# Nanobody design against an asterid KHA domain-containing protein

Target, a KHA domain-containing protein from asterids (possibly a single domain of it): MMAEKAYKRKCTVYPFHPWDRKDNTKHGVVLWVPHSIEALVESAVEHLKVSMDSFLFLTEDAAKILDVNMICDNQKLYLITESQ

Starting binder, a 125-residue nanobody (VHH): QVQLQESGGGLVQAGGSLRLSCAASGRTSGIFTTGWFRKAPGKEREFVAAINRSGDETYYADSVKGRFAFSRDNAKNTVYLQMNSLKPEDTAVYYCVALMRYRSDSGRRELDLYWGQGTQVTVSS

Predicted structure:
């Protein structure tokens, strides 16, 4: 319980490229930023109902996010998976 | 192991046109999306356009819709960005970007994103 309070930042994760807006601008999920990128992926997969084999998180300007410490509060993230 | 080479930039008067090219070499079969971003001095890098592998879906930033047209020549592993009705605010370094799937040496499926070196577009008034 107390350990979860250490990451009081949230982000919105979208299951598509930052430039692919045709169908999915409303389909992001708001998630608490956990202590690892792996935990973020697991949470995103569960809530977005996507399958995961490999992944890449991008910012809106297509920068790679490899570490949760790089995620700002209220940041939009775009989850790229193999199934796309 | 993918290299992207942009070309076609230059100096042009407002209202003019340029065509940018981005030629891909190396392990190009894994590329599933190619796009363009641009970076102007004092501004954040911004999305310009993207095209999927088949070429049947193209995406444009609102600031370029109706003026820029994206196309693909799969035989040459090259994408093109036709830029018409250019404005001084289009002045920037234009970067080609590709998203690709590949298998690592361990056989694991991987995703990555590759950037070109950039080509300068300058639009004078």
């Amino acid at each position: 319980m107390m350990a979860e309070k250490a990451y009081k930042r949230k982000c919105t994760v979208y299951p598509f490229h930052p430039w692919d807006r045709k169908d999915n601008t409303k389909h992001g999920v708001v998630l608490w930023v956990p202590h690892s990128i792996e935990a973020l992926v697991e949470s995103a997969v569960e809530h977005l109902k996507v399958s995961m084999d490999s992944f890449l998180f991008l910012t809106e300007d297509a920068a790679k996010i490899l570490d949760v410490n790089m995620i700002c509060d209220n940041q939009k993230l775009y989850l790229i998976t193999e199934s796309q | 192991q993918v290299q992207l080479q942009e070309s076609g930039g230059g100096l042009v008067q407002a209202g003019g046109s340029l065509r940018l090219s981005c030629a891909a070499s190396g392990r190009t079969s894994g590329i599933f999306t190619t796009g363009w971003f641009r970076k102007a001095p004092g501004k954040e890098r911004e999305f310009v356009a993207a095209i999927n592998r088949s070429g049947d879906e193209t995406y444009y930033a609102d600031s370029v819709k109706g003026r820029f047209a994206f196309s693909r020549d799969n035989a040459k592993n090259t994408v093109y960005l036709q830029m018409n009705s250019l404005k001084p605010e289009d002045t920037a370094v234009y970067y080609c970007v590709a998203l690709m799937r590949y298998r690592s040496d361990s056989g694991r499926r991987e995703l990555d994103l590759y950037w070109g070196q950039g080509t300068q577009v300058t639009v004078s008034s």

The site comprises the target's helical Trp19, Asp20 and Lys22 and loop residues spanning Asp53 to Lys64 and Ile80 to Gln84. At the start, binder Thr33, Phe37, Phe47, Ala50, Tyr59 and Leu99 surround target Trp19, while CDR3 lies across the loops. Numbering runs sequentially along each chain and follows no antibody scheme.

All structures and effects on binding described here are computed, and none is measured. Each step changes the binder and is compared with the parent sequence, the best design up to that point.

Step 1. Leu99 to Tyr alters a CDR3 residue that rests against target Trp19. The change is predicted to be neutral, and the parent sequence stays. The tyrosine keeps that contact and also reaches target His17 and Leu58, so there appears to be room for a ring, though filling it brings no clear gain.

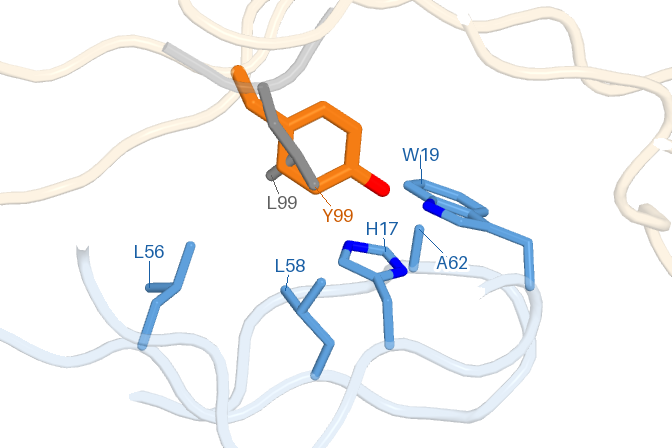
Leu99 to Tyr near target His17, Trp19 and Leu58, with the old side chain gray, the new one orange and target residues blue. The close-ups each come from a single predicted structure, whose polar contacts are dashed; the description keeps to bonds found in a majority of the models.

Step 2. Thr33 to Pro in CDR1 is paired with Tyr59 to Arg in CDR2. Both old residues touch target Trp19, and Tyr59 also meets target Asp20. This variant is expected to be a weaker binder and is dropped. Its position on the target is uncertain, so no new contacts can be described. Either proline's backbone constraint or the loss of an aromatic ring could disturb the cluster around the tryptophan.

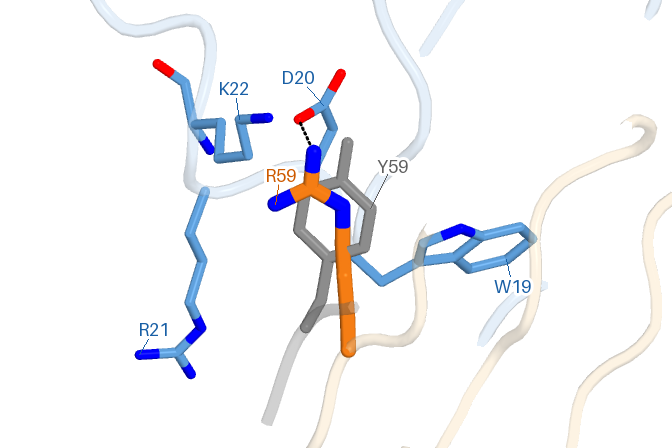
Tyr59 to Arg beside target Trp19, Asp20, Arg21 and Lys22.

Step 3. Arg101 to Lys and Leu113 to Ala both fall in CDR3. Arg101 hydrogen-bonds to the backbone of target Glu82 and Gln84, and Leu113 lies against target Leu58. The pair is predicted to be deleterious and is not kept. Lys101 touches target Glu82 without those bonds, Ala113 only grazes target Leu56 and Lys64, and binder Tyr59 leaves target Trp19. Lost hydrogen bonding and lost hydrophobic bulk are both plausible causes.

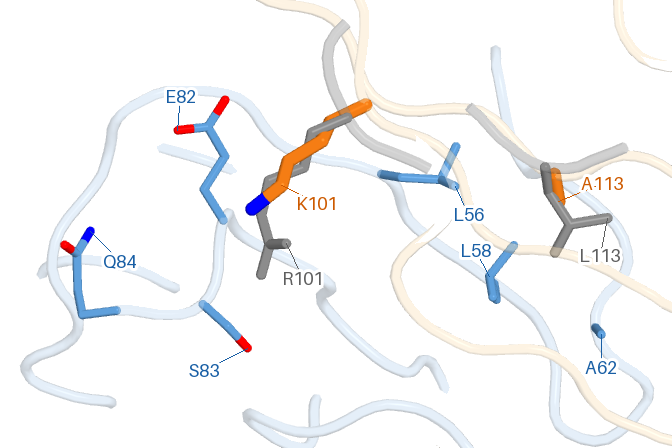
Leu113 to Ala and Arg101 to Lys, with target Leu56, Leu58, Glu82 and Gln84.

Step 4. Arg101 to Gln and Leu113 to Ile revisit the residues that meet the target's Glu82 and Gln84 backbone and its Leu58. The design is predicted to bind more tightly and becomes the parent sequence. Gln101 has no stable contact, while Ile113 covers target Leu56 as well as Leu58. Binder Phe32 gains target Ser83, and binder Arg109 exchanges its salt bridge with target Asp53 for contact with Ser54. A better hydrophobic fit may help, but neither change is tested alone.

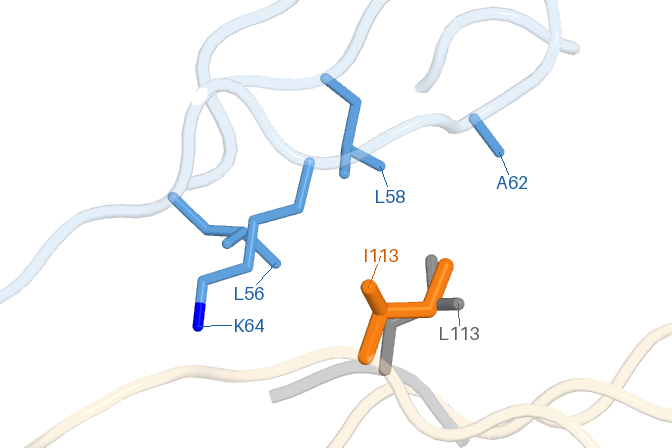
Leu113 to Ile among target Leu56, Leu58, Ala62 and Lys64.

Step 5. Leu111 to Lys replaces a CDR3 residue touching target Ser54, Phe55, Ile80 and Thr81. The result is expected to be a stronger binder, and the change is carried forward. Lys111 lies along target Leu56 and Ile80 and hydrogen-bonds to the side chain and backbone of Ser54. Binder Gln101 now bonds to that serine too, and binder Arg109 regains its bridge to target Asp53. Lysine probably suits this spot because its hydrocarbon stem covers nonpolar residues while its amine reaches oxygen atoms.

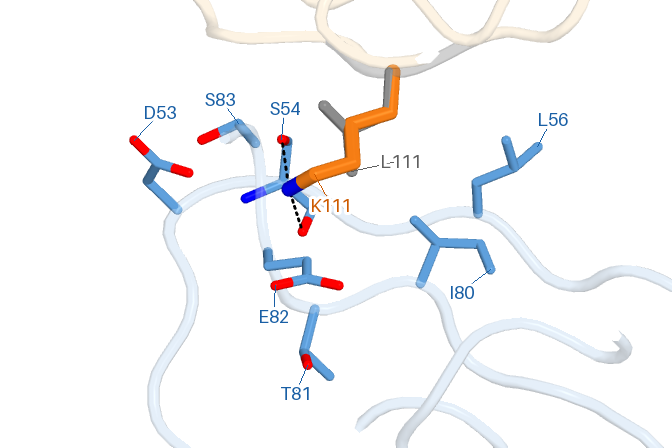
Leu111 to Lys with target Ser54, Leu56, Ile80 and Glu82.

Step 6. Thr33 to Asn comes with Leu99 to Phe. In the parent sequence Thr33 just brushes target His17 and Trp19, and Leu99 sits against that tryptophan. The variant is predicted to bind far more weakly and is set aside. It cannot be placed reliably on the target. Since tyrosine is tolerated at position 99 in step 1, suspicion falls more on Asn33 or on the combination.

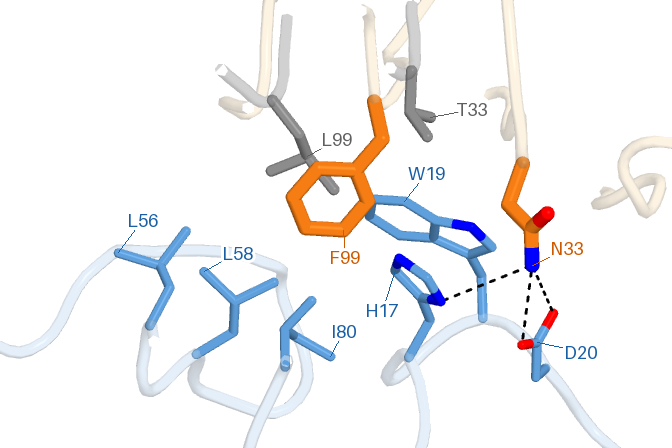
Leu99 to Phe and Thr33 to Asn near target His17, Trp19 and Leu58.

Step 7. Gln101 to Arg is combined with Lys111 to Val. Both old residues hydrogen-bond to target Ser54; Gln101 also touches target Ser83, and Lys111 target Leu56 and Ile80. Together the changes are predicted to be deleterious, so the parent sequence stands. Arg101 rests against target Glu82, and Val111 meets target Leu56, Ile80, Thr81 and Glu82. Neither bonds to the serine, which suggests that the added surface contact does not replace the polar interactions.

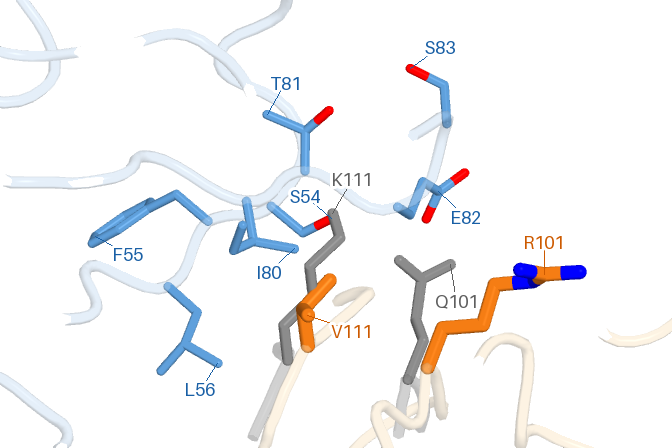
Lys111 to Val and Gln101 to Arg, with target Ser54, Leu56, Ile80 and Glu82.

Step 8. Glu57 to Lys in CDR2 accompanies Met100 to Ala in CDR3. Glu57, initially bridged to target Lys22, now lies near the like-charged target Glu82, and Met100 has no consistent contact. The pair is predicted to be beneficial and enters the parent sequence. Neither new residue steadily touches the target. However, binder Asp62 gains a salt bridge with target Lys22, and binder Lys111 shifts its hydrogen bonds from target Ser54 to the backbone of Ile80 and Glu82. Relief of charge repulsion is a possible reason, though Ala100 may contribute.

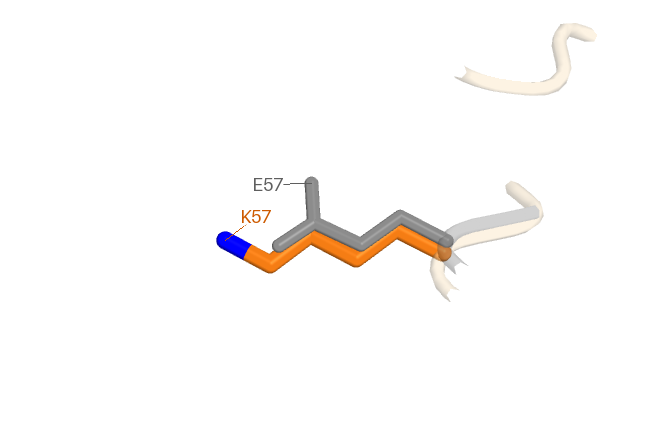
Glu57 to Lys, with no target residue close enough to be drawn.

Step 9. Arg109 to His changes a CDR3 residue that touches target Asp53 and forms a salt bridge with it. Predicted binding is about the same, and the arginine stays. His109 keeps the contact and substitutes a hydrogen bond, suggesting that a full positive charge is unnecessary here.

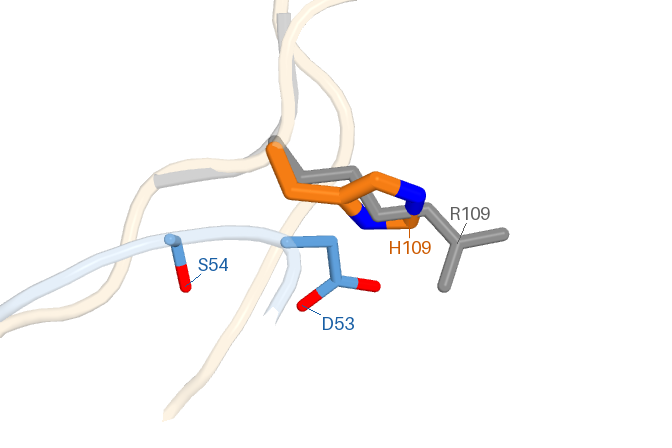
Arg109 to His beside target Asp53 and Ser54.

Step 10. Lys111 to Leu restores the starting residue where the lysine covers target Leu56 and Ile80 and bonds to the backbone of Ile80 and Glu82. A weaker binder is expected, and the lysine is retained. Leu111 touches target Ser54, Ile80 and Thr81 but has no side-chain donor. Binder Gln101 also loses its bond to target Ser54, and binder Phe32 leaves target Gln84. As in step 5, the amine seems to matter.

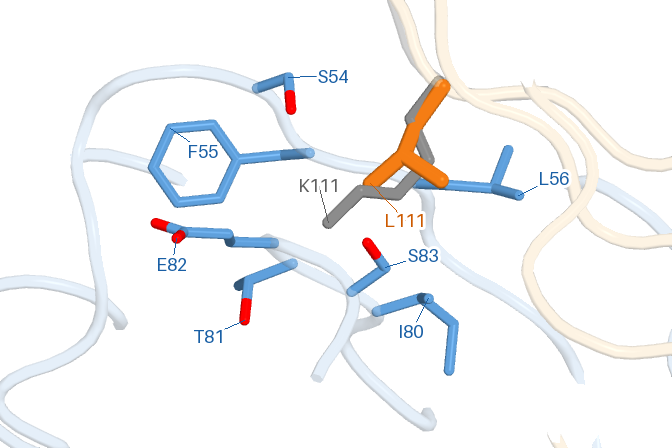
Lys111 to Leu among target Ser54, Leu56, Ile80, Thr81 and Glu82.

Step 11. Ile31 to Asn and Thr33 to Pro are both in CDR1. Ile31 makes no lasting contact, whereas Thr33 by now hydrogen-bonds to target Glu82. The changes are predicted to be strongly deleterious and are discarded. Asn31 also stays off the target, Pro33 touches target His17, and the intervening Phe32 loses target Ile80, Glu82 and Ser83. Proline lacks threonine's hydroxyl and may reshape the loop, but a role for Asn31 cannot be excluded.

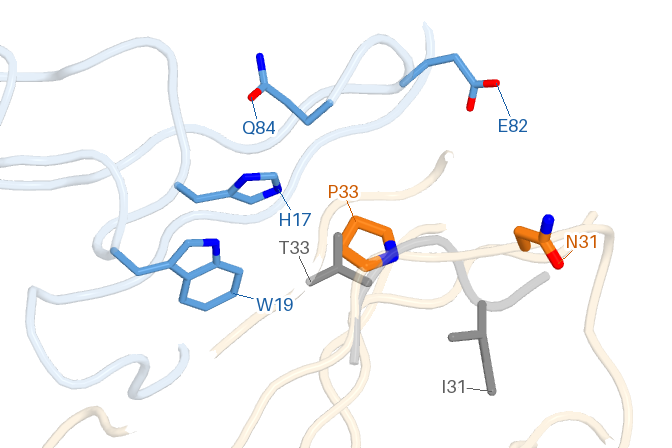
Thr33 to Pro and Ile31 to Asn near target His17, Trp19, Glu82 and Gln84.

Step 12. Arg109 to Phe and Ile113 to Pro replace the partners of target Asp53 and Leu58, respectively. The net effect is predicted to be neutral, leaving the parent sequence in place. Phe109 lies against the aspartate, and Pro113 meets target Leu56 and Lys64. Binder Leu99 picks up target Leu58, while binder Arg45 loses its salt bridge with target Asp61. Gains and losses may roughly cancel.

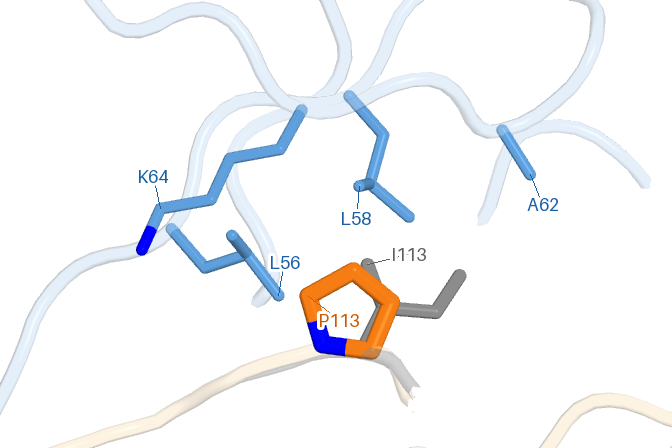
Ile113 to Pro with target Leu56, Leu58, Ala62 and Lys64.

Step 13. Arg109 to Gln puts an amide in place of the charged group bridging to target Asp53. The variant is expected to bind about as well and is not adopted. Gln109 simply touches the aspartate. With histidine and phenylalanine also tolerated, this salt bridge probably contributes little.

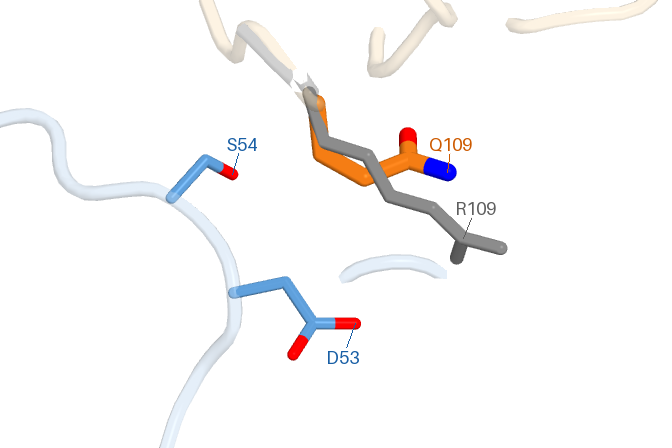
Arg109 to Gln next to target Asp53 and Ser54.

Step 14. Asp56 to Ser alters a CDR2 residue with no regular target contact. No real difference in binding is predicted, and the parent sequence holds. Ser56 likewise stays clear of the target, which probably explains why removing this charge matters so little.

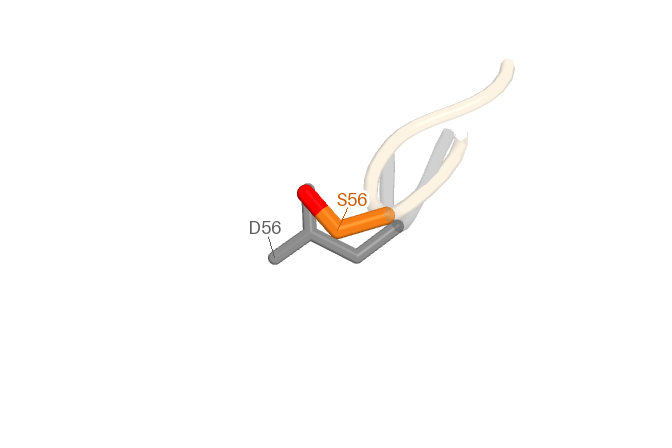
Asp56 to Ser, with no target residue within drawing range.

Step 15. Asp112 to Glu lengthens a CDR3 side chain that rests against target Lys64 and forms a salt bridge with it. This is predicted to be neutral, so the aspartate remains. Glu112 keeps both interactions, and binder Lys111 adds a bond to the backbone of target Ser54. The flexible target lysine can apparently pair with an acid of either length.

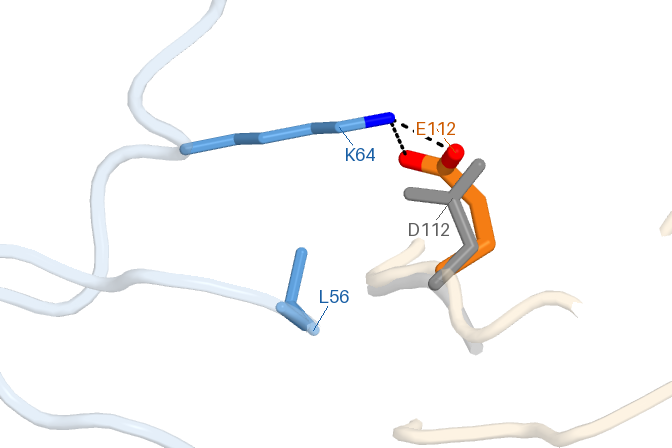
Asp112 to Glu beside target Leu56 and Lys64.

Step 16. Asp112 to Gly removes the side chain paired with target Lys64. The variant is expected to be a much weaker binder and is dropped. No dependable arrangement of the complex emerges. Given that glutamate is tolerated, loss of the negative charge is a likely cause, although glycine may also loosen CDR3.

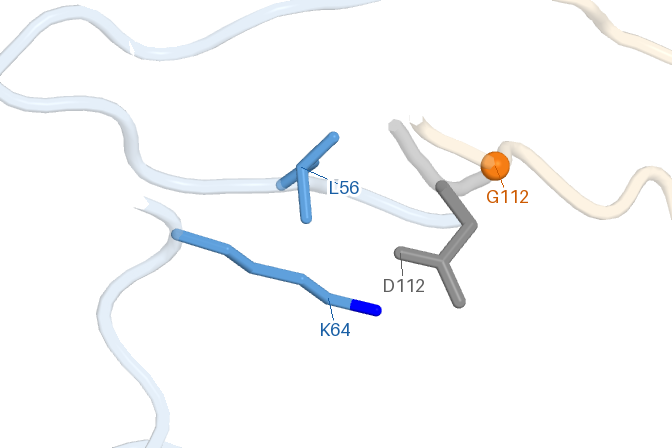
Asp112 to Gly near target Leu56 and Lys64.

Step 17. Phe32 to Tyr in CDR1 is made with Asp112 to Leu. Phe32 lies against target Ile80, Glu82, Ser83 and Gln84, and Asp112 bridges to target Lys64. This design is predicted to bind much more weakly and is not kept. Tyr32 retains only target Ser83, Leu112 scarcely reaches target Leu56, and binder Lys111 loses its bond to the target Ile80 backbone. The missing acid fits step 16, but the tyrosine's reduced contact may add to the loss.

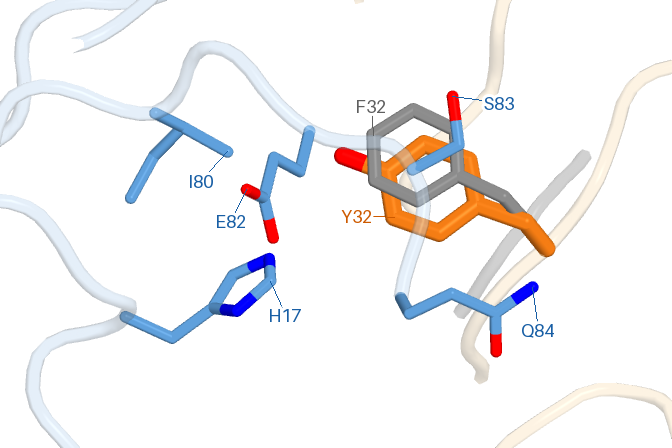
Phe32 to Tyr with target Ile80, Glu82, Ser83 and Gln84.

Step 18. Ala50 to Pro changes a small CDR2 residue that touches target Trp19. A strongly deleterious effect is predicted, and the alanine stays. Pro50 has no steady contact, binder Tyr59 trades target His17 for Lys22, and binder Arg45 loses its bridge to target Asp61. Proline lacks a backbone NH and may distort the strand that lines the tryptophan's pocket.

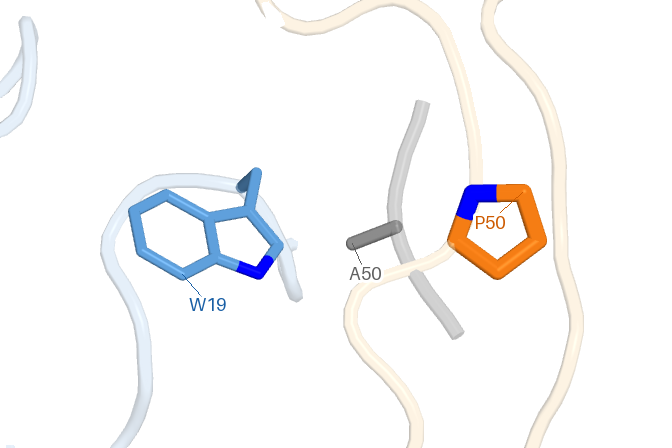
Ala50 to Pro beside target Trp19.

Step 19. Lys111 to Phe puts a ring where the lysine touches target Leu56 and Ile80 and bonds to the backbone of Ile80 and Glu82. The variant is predicted to bind more weakly, so the parent sequence is unchanged. Phe111 contacts target Ser54, Leu56, Ile80 and Glu82 without hydrogen bonds, and binder Gln101 switches its bond from target Ser54 to Ser83. As with leucine and valine, nonpolar contact seems unable to replace the amine.

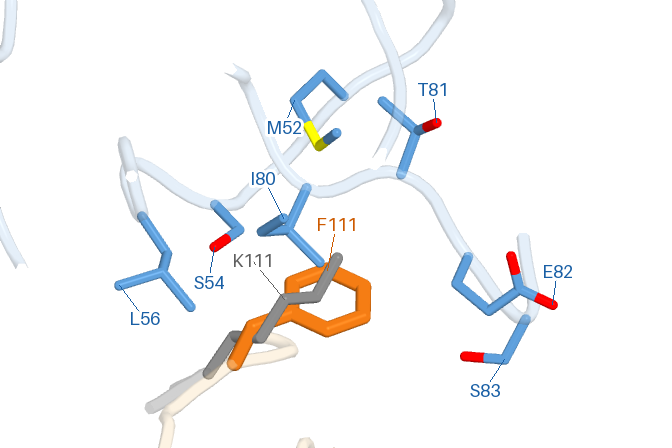
Lys111 to Phe among target Ser54, Leu56, Ile80 and Glu82.

The best design overall is the one from step 8, carrying Glu57 to Lys, Met100 to Ala, Arg101 to Gln, Leu111 to Lys and Leu113 to Ile. It is predicted to bind far more tightly than the starting nanobody, with a confidently modelled interface.

Final sequence: QVQLQESGGGLVQAGGSLRLSCAASGRTSGIFTTGWFRKAPGKEREFVAAINRSGDKTYYADSVKGRFAFSRDNAKNTVYLQMNSLKPEDTAVYYCVALAQYRSDSGRREKDIYWGQGTQVTVSS

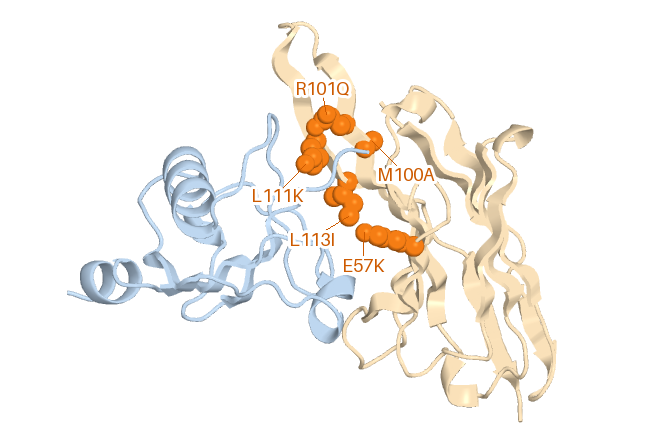
The final complex, with the target pale blue, the binder pale orange and side chains that differ from the start as orange spheres.

Against this target, the predictions favor a nonpolar, largely aromatic pocket for target Trp19, supplied by binder Phe37, Phe47, Ala50, Tyr59 and Leu99. Binder Phe32 and Thr33 meet the target's C-terminal stretch, while framework Arg45 and Asp62, never varied, pair with target Asp61 and Lys22.

In CDR3, the clearest predicted preferences are lysine at 111, combining nonpolar contact with hydrogen bonding, and an acid at 112 facing target Lys64. Gln101, Ile113 against target Leu58, and Lys57 with Ala100 are favored only as members of paired changes. Binder positions 56 and 109 appear permissive.

The predictions argue against purely hydrophobic side chains at 111, removal of the acid at 112 and proline at 50. They also suggest keeping Thr33, since every variant replacing it is expected to be a weaker binder, although each carries a second change.